# A minibinder against a Hyphomicrobiales terminase

Target sequence, a terminase from Hyphomicrobiales (possibly a single domain): MNLTKQNPAPSHLKAPTKKWWRAVTDEFDLEPHHLRLLQLAAEAWDSAQAARAVIQTEGMTFVDRFGSPRARPEVGIERDSRLAFARLVRELDLDCAPPSSTPRPPALNSNRRAANAR

Starting minibinder, 94 residues: SSRSLFELMDPDFIDAVLIYLAREGYSRLARREGAGAASTPEGAEEIAEDAERKVAEAARRQTGSEEKGREILRELRPRIVAVVAAVVEELARQ

The predicted pose of the binder on its target:
Amino acid sequence: MNLTKQNPAPSHLKAPTKKWWRAVTDEFDLEPHHLRLLQLAAEAWDSAQAARAVIQTEGMTFVDRFGSPRARPEVGIERDSRLAFARLVRELDLDCAPPSSTPRPPALNSNRRAANAR
Amino acid sequence: SSRSLFELMDPDFIDAVLIYLAREGYSRLARREGAGAASTPEGAEEIAEDAERKVAEAARRQTGSEEKGREILRELRPRIVAVVAAVVEELARQ
């Protein structure tokens, strides 16, 4: 069943996030709108990690041209992106149904999707 | 294999979801009973219990198993409690 779906990880995701994408899409039979939410969540996570990396390398503050300490913009970006990720995952995984494990009607003669999308 | 999304996520991913649930619970409790009530130990306990219930329900739906849902919650409960306490402390300072 999952073997016939094309759910490759978007090429712009970072490697750990691609691994997560593949684990999720292997485990769950996602509808197109779930895949859109998953991509947005994956992108938010990468944004949060990118901001976190800047903070780890450069610190949470910098000194502006007037000599005043300021919070780096990445502090807010990390927090906002992390929250966006969690919101999107909540919409996706807290409401997801498991992959079908119940017996289906004789599947080879069932063509309900043939009229629409086969 | 009937795994939940909680079993497929690294700890950082799990923490982000738990932080979201904690913030959602704090906001709901603070709106209903005031920020002071939400910022007490009793408020934090109520927020944690709400997060626990949501995690267990999601795990049950995702795995199709009441037993698996309780097992996942049991493993995550200490983390939920810790995350809620930290979030409540942070929001109470704001």

The site is mostly helical. The target's Trp20, Val24, Phe28, Trp45, Phe85 and Val89 form a hydrophobic surface, accompanied by the acidic Glu27 and Asp93 and the basic Arg82, Arg87 and Arg90. The binder meets it with an N-terminal loop, helix 1 and helix 3.

All structures and binding effects described here are computed predictions, not laboratory measurements. Each design is made from, and compared with, the baseline, meaning the best design so far.

## The N-terminal loop

When Arg3→Asn is modeled in the starting binder, the predicted complex is strongly destabilized. The binder's Arg3 lies against the target's Glu27, forming a salt bridge and a backbone hydrogen bond with it. Asparagine is shorter and neutral, so loss of the charge pair is a plausible cause, although the variant has no reliable bound structure to inspect. Arg3 stays.

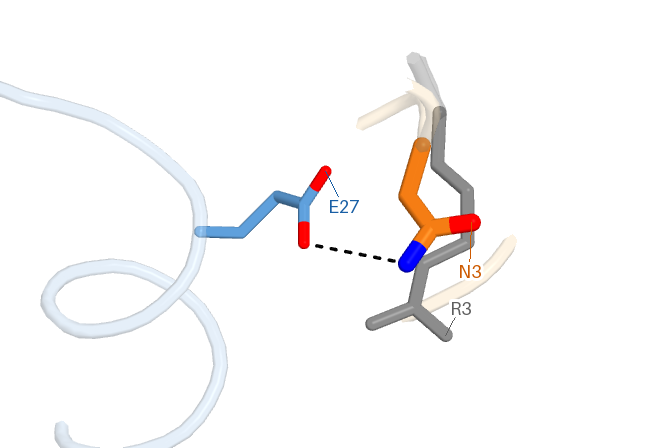
Arg3→Asn near the target's Glu27, with the old side chain in gray, the new one in orange and target residues in blue. Throughout, dashed lines are the polar contacts of just the one model drawn; the text goes by what most predictions agree on, which may be fewer bonds.

When Met9→Ile is introduced into the baseline, predicted binding is greatly weakened. Met9, further along the binder's loop, rests on the target's Trp20; with isoleucine, the binder cannot be placed with confidence. A flexible methionine can mold itself to an indole ring, and a shorter, β-branched residue may fail to do so despite being hydrophobic. Met9 is retained.

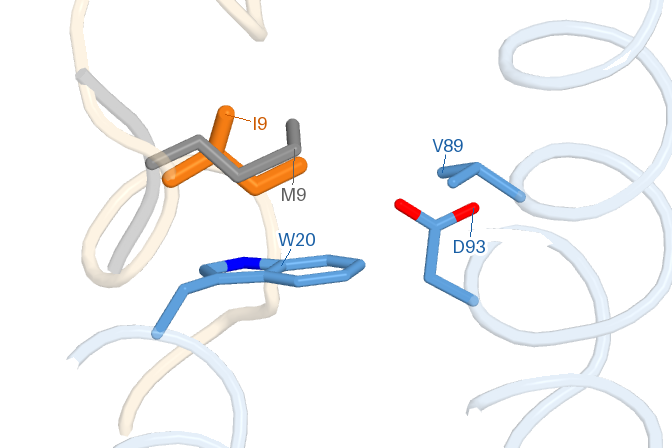
Met9→Ile laid onto the baseline pose, with the target's Trp20, Val89 and Asp93.

For Arg3→Glu, the computed call is far worse. The mutation reverses the charge of the loop residue that pairs with the target's Glu27, and no dependable complex emerges. In the original arrangement two carboxylates would face each other, presumably turning attraction into repulsion. The baseline is unchanged.

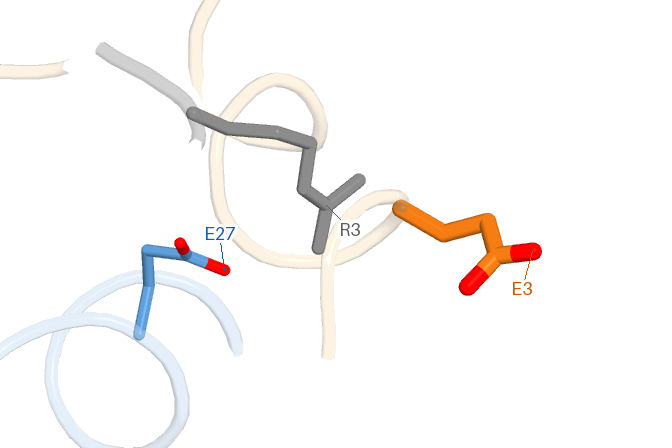
Arg3→Glu superimposed on the baseline pose, beside the target's Glu27.

If Leu5→Glu is introduced, the predicted verdict is severe impairment. The binder's Leu5 reaches from the loop to the target's Val24, Phe28 and Asp93, whereas the variant's position on the target is uncertain. Glutamate probably suits this spot poorly, since it would have to shed water against nonpolar side chains while sitting near another acid. Leu5 stays.

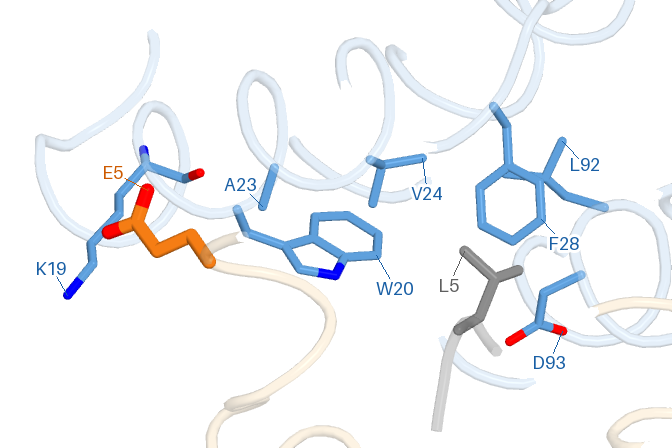
Leu5→Glu laid onto the baseline pose, among target residues including Val24, Phe28 and Asp93.

## Helices 1 and 3

With Arg61→Tyr in place, the target is expected to be engaged less well than by the baseline. Arg61, in the binder's helix 3, only grazes the target's Leu94 and Pro98, yet the tyrosine variant yields no trustworthy pose. Such light contacts do not explain the loss. The mutation is dropped.

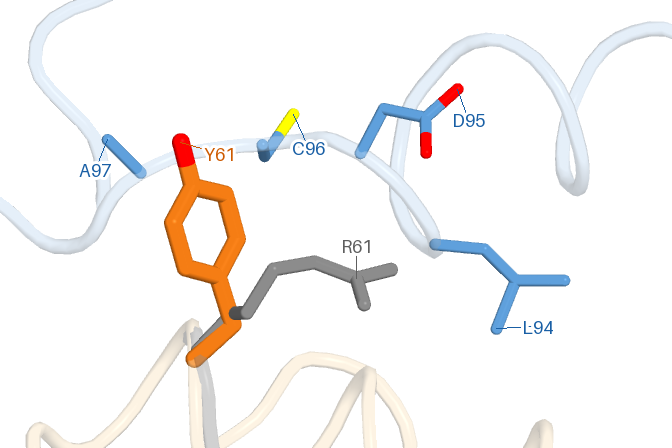
Arg61→Tyr overlaid on the baseline pose, with the target's Leu94, Asp95, Cys96 and Ala97.

With Val17→Ala, the binder is predicted to grip the target less firmly. Val17 in binder helix 1 sits against the target's Val89, and trimming it to a methyl group leaves the docking uncertain. The likely cost is a gap in the hydrophobic packing between the two helices. Val17 is kept.

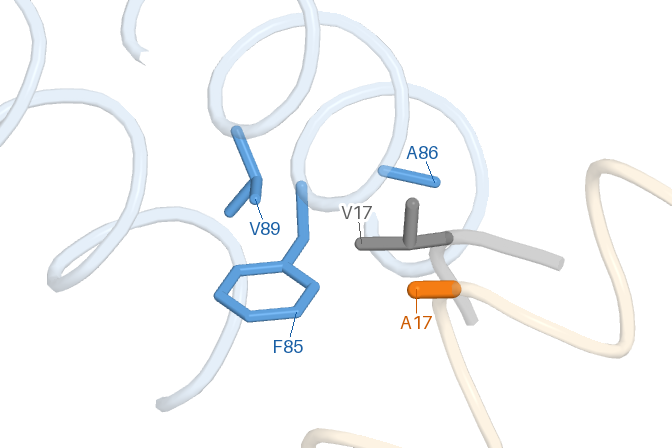
Val17→Ala facing the target's Phe85, Ala86 and Val89.

When Tyr20→Gln is modeled, the stability of the predicted complex is essentially unaffected. Tyr20 in binder helix 1 spans the target's Ala86, Arg87 and Arg90, of which glutamine keeps only Ala86. Elsewhere, the binder's Gln62 leaves the target's Phe28, and the binder's Lys54 no longer sits near the like-charged target Arg90. Reduced repulsion may offset the reduced packing, or the ring may simply contribute little. The baseline keeps Tyr20.

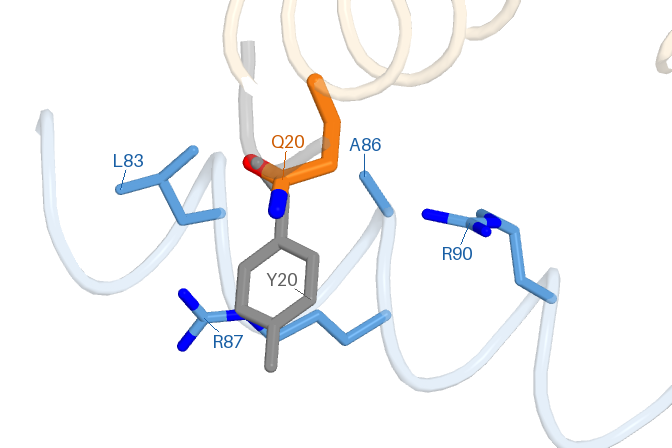
Tyr20→Gln with the target's Leu83, Ala86, Arg87 and Arg90.

When Gln62→Ile is introduced into the baseline, computed binding falls sharply. Gln62 in binder helix 3 leans on the target's Phe28, and the isoleucine variant has no well-defined binding mode. An aromatic neighbor evidently does not guarantee that a hydrophobic residue will fit; the reach or polar tip of glutamine may matter here. Gln62 stays.

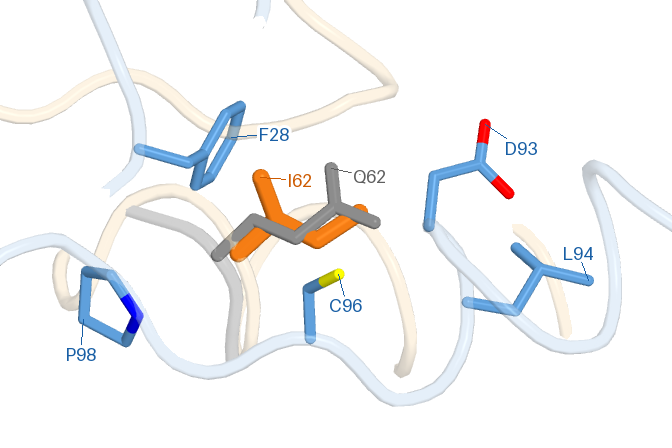
Gln62→Ile laid onto the baseline pose, near target residues including Phe28, Asp93 and Leu94.

## Around the target's Glu27, Phe85 and Leu94

For Arg3→Tyr, the call is far worse predicted binding. Tyrosine offers bulk and a hydroxyl group, but it cannot reproduce the salt bridge from the binder's loop to the target's Glu27, and the complex is no longer confidently modeled. Size and hydrogen bonding therefore seem insufficient to replace the positive charge. Arg3 remains.

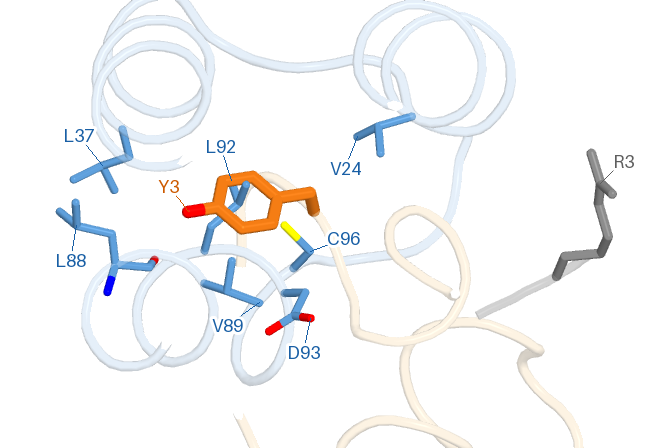
Arg3→Tyr superimposed on the baseline pose, with target residues including Val24, Val89, Leu92 and Asp93.

If Ala16→Val is introduced, the computed verdict is a large impairment. The methyl group of Ala16, in binder helix 1, tucks against the target's Arg82 and Phe85. Valine gives no reliable pose, possibly because its extra bulk holds the helices apart; its lower helix propensity could add to the cost. Ala16 is retained.

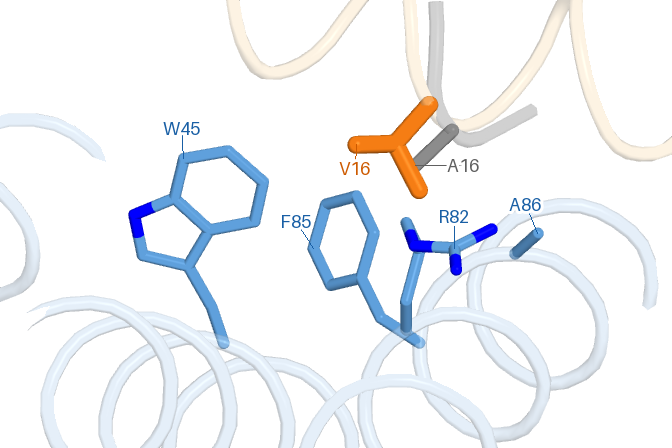
Ala16→Val among the target's Trp45, Arg82, Phe85 and Ala86.

With Arg3→Ala in place, modeled engagement of the target is worse than the baseline's. Alanine removes the loop side chain that pairs with the target's Glu27, and the binder's placement is again doubtful. The penalty is smaller than for asparagine, glutamate or tyrosine, a difference the contacts leave unexplained. All of these lack the positive charge, which suggests a shared cause. Arg3 stays.

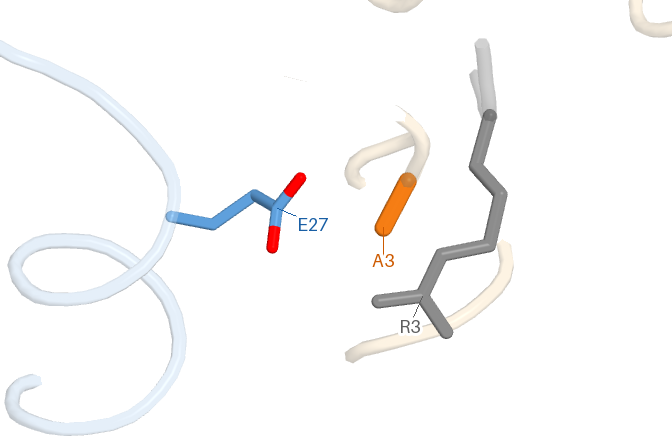
Arg3→Ala next to the target's Glu27.

With Arg61→Ile, the binder's predicted grip is much weaker. The arginine merely brushes the target's Leu94 and Pro98, and the variant offers no dependable contacts for comparison. Both isoleucine and tyrosine remove a positive charge, and β-branching may also disturb binder helix 3, but these explanations are tentative. The starting design is still the baseline.

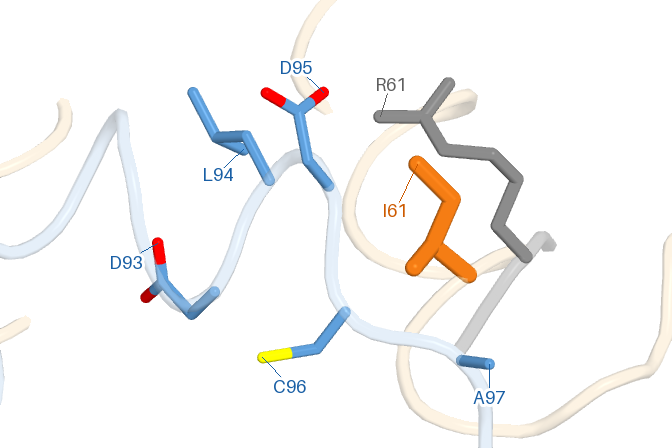
Arg61→Ile overlaid on the baseline pose, along the target's Asp93 to Ala97.

## Around the target's Asp93 and Phe28

When Ala58→Met is modeled, the predicted complex is strongly stabilized. Ala58 in binder helix 3 hardly reaches the target's Asp93, whereas methionine packs against it. A long, flexible side chain that is comfortable in a helix probably fills space that alanine leaves empty. The gain comes even though the binder's Leu5 loses contact with that aspartate and the binder's Arg61 now lies near the like-charged target Arg90. This design becomes the baseline.

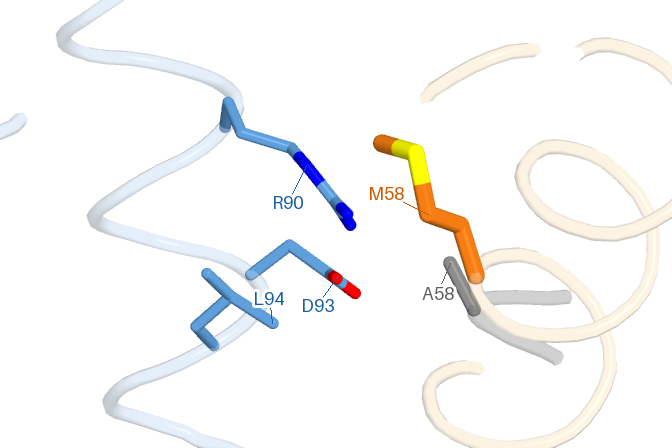
Ala58→Met with the target's Arg90, Asp93 and Leu94.

When Ser2→Arg is introduced into this baseline, predicted binding is left essentially unchanged. Ser2, in the binder's loop, hydrogen bonds to the target's Glu27, including through a backbone interaction. Arginine gives up those bonds and instead lies against the target's Glu27 and Phe28, without forming a salt bridge. The exchange appears roughly even, and Ser2 is kept.

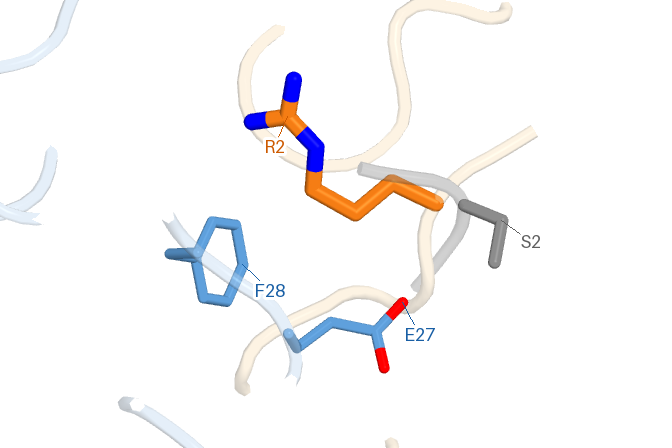
Ser2→Arg beside the target's Glu27 and Phe28.

## Helix 1 opposite the target's Arg82

For Ile19→Glu, the computed call is far better. Ile19 in binder helix 1 makes only glancing contact with the target's Arg82. Glutamate forms a salt bridge with that arginine and also rests against the target's Leu83. The charge pair and added packing likely account for the gain, outweighing a new close approach between the binder's Arg23 and the target's Arg79. Glu19 joins Met58 in the baseline.

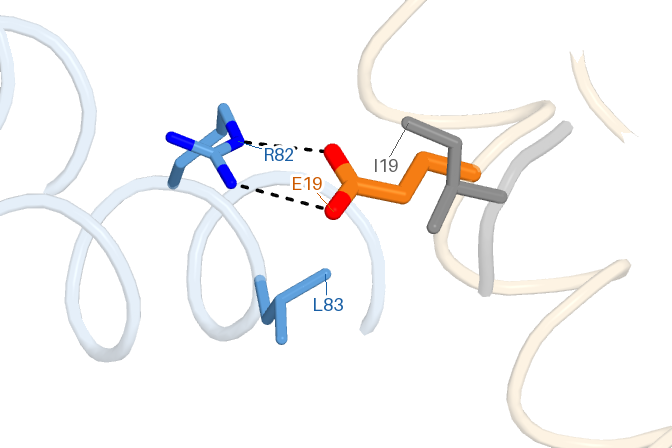
Ile19→Glu facing the target's Arg82 and Leu83.

If Glu19→Val is introduced, the predicted verdict is impairment. The salt bridge to the target's Arg82 disappears, and valine scarcely reaches the target's Leu83. The binder's Arg23 is no longer close to the target's Arg79, but any relief is apparently too small to compensate. Both isoleucine and valine fall short of glutamate, supporting the inference that this position benefits from an acid. Glu19 stays.

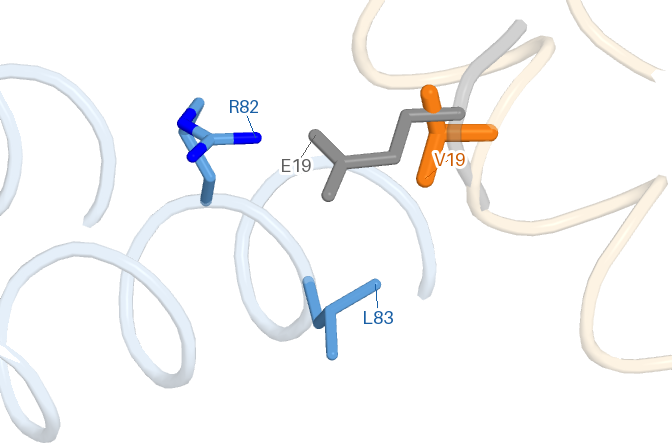
Glu19→Val with the target's Arg82 and Leu83.

## The loop and helix 3

With Leu8→Tyr in place, the target is expected to be engaged far less well than by the baseline. Here the binder's Leu8 nestles among the target's Ala23, Val24, Glu27 and Phe28. Tyrosine keeps Ala23 and Glu27, adding a hydrogen bond to the latter, but loses Val24 and Phe28. The binder's Met9 also comes off the target's Trp20, while the binder's Asp12 gains a salt bridge to the target's Arg52. The larger ring seems to disrupt the loop's hydrophobic fit by more than the polar contacts repay. Leu8 is retained.

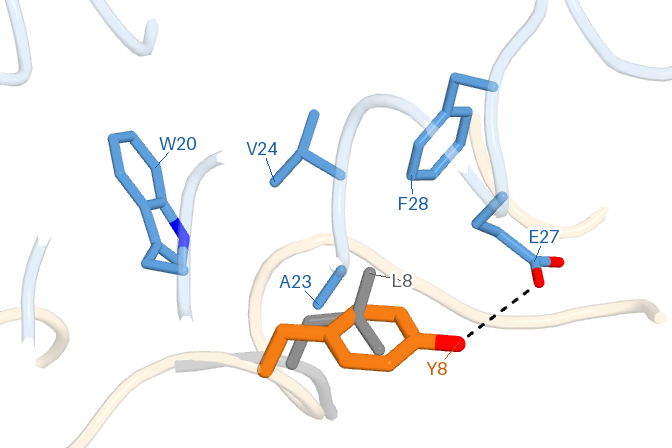
Leu8→Tyr among the target's Trp20, Ala23, Val24, Glu27 and Phe28.

With Arg61→Tyr, now made alongside Met58 and Glu19, the binder is predicted to hold the target less tightly. In this baseline, Arg61 of helix 3 lies against the target's Asp93 and forms a salt bridge with it. Tyrosine instead contacts the target's Cys96, Ala97 and Pro98, with a hydrogen bond to the Cys96 backbone, and the binder's Leu8 loses the target's Phe28. The new contacts appear to be worth less than those lost. Tyrosine is also unfavorable in the starting design, where that salt bridge is absent, so the bridge is unlikely to be the whole explanation. Arg61 stays.

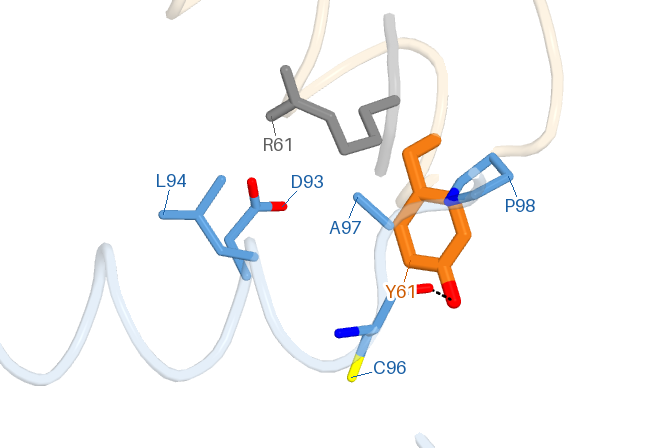
Arg61→Tyr with the target's Asp93, Leu94, Cys96, Ala97 and Pro98.

## The whole interface

The best design overall carries Ile19→Glu and Ala58→Met. It is predicted to bind far better than the starting design, and its interface is modeled with confidence.

Its sequence: SSRSLFELMDPDFIDAVLEYLAREGYSRLARREGAGAASTPEGAEEIAEDAERKVAEMARRQTGSEEKGREILRELRPRIVAVVAAVVEELARQ

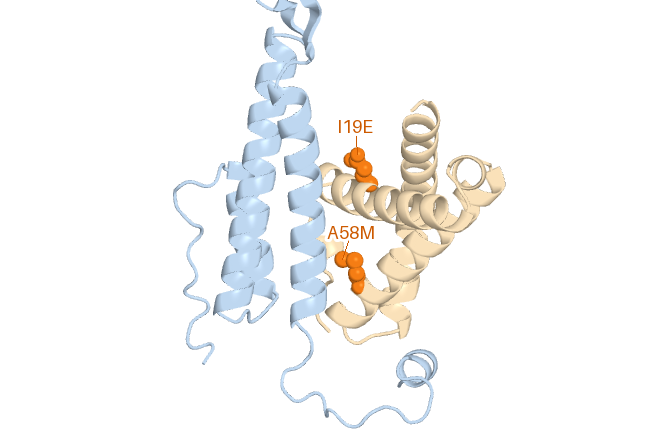
The whole final complex, with the target in pale blue, the binder in pale orange and the binder's Glu19 and Met58 side chains as orange spheres.

The predictions favor a closely fitted hydrophobic center. In the binder's loop, that means Leu5 and Leu8 over the target's Val24 and Phe28, and Met9 on the target's Trp20. In binder helix 1, it means a small Ala16 against the target's Arg82 and Phe85, and the fuller Val17 against the target's Val89. The binder's Phe13 contacts the target's Trp20, Trp45 and Phe85, though no design tests it. In binder helix 3, the long Met58 is favored against the target's Asp93, as is Gln62, which touches the target's Phe28 and hydrogen bonds to that same aspartate.

Around this center, the predictions favor complementary charges: binder Arg3 for target Glu27, binder Glu19 for target Arg82, and binder Arg61 for target Asp93. Binder positions 2 and 20 each tolerate the one substitution tried. The changes to avoid in the binder, according to these models, are removing arginine from 3 or 61, placing an acid at 5, adding bulk at 8 or 16, shrinking 17, and using a β-branched hydrophobic residue at 9, 19 or 62.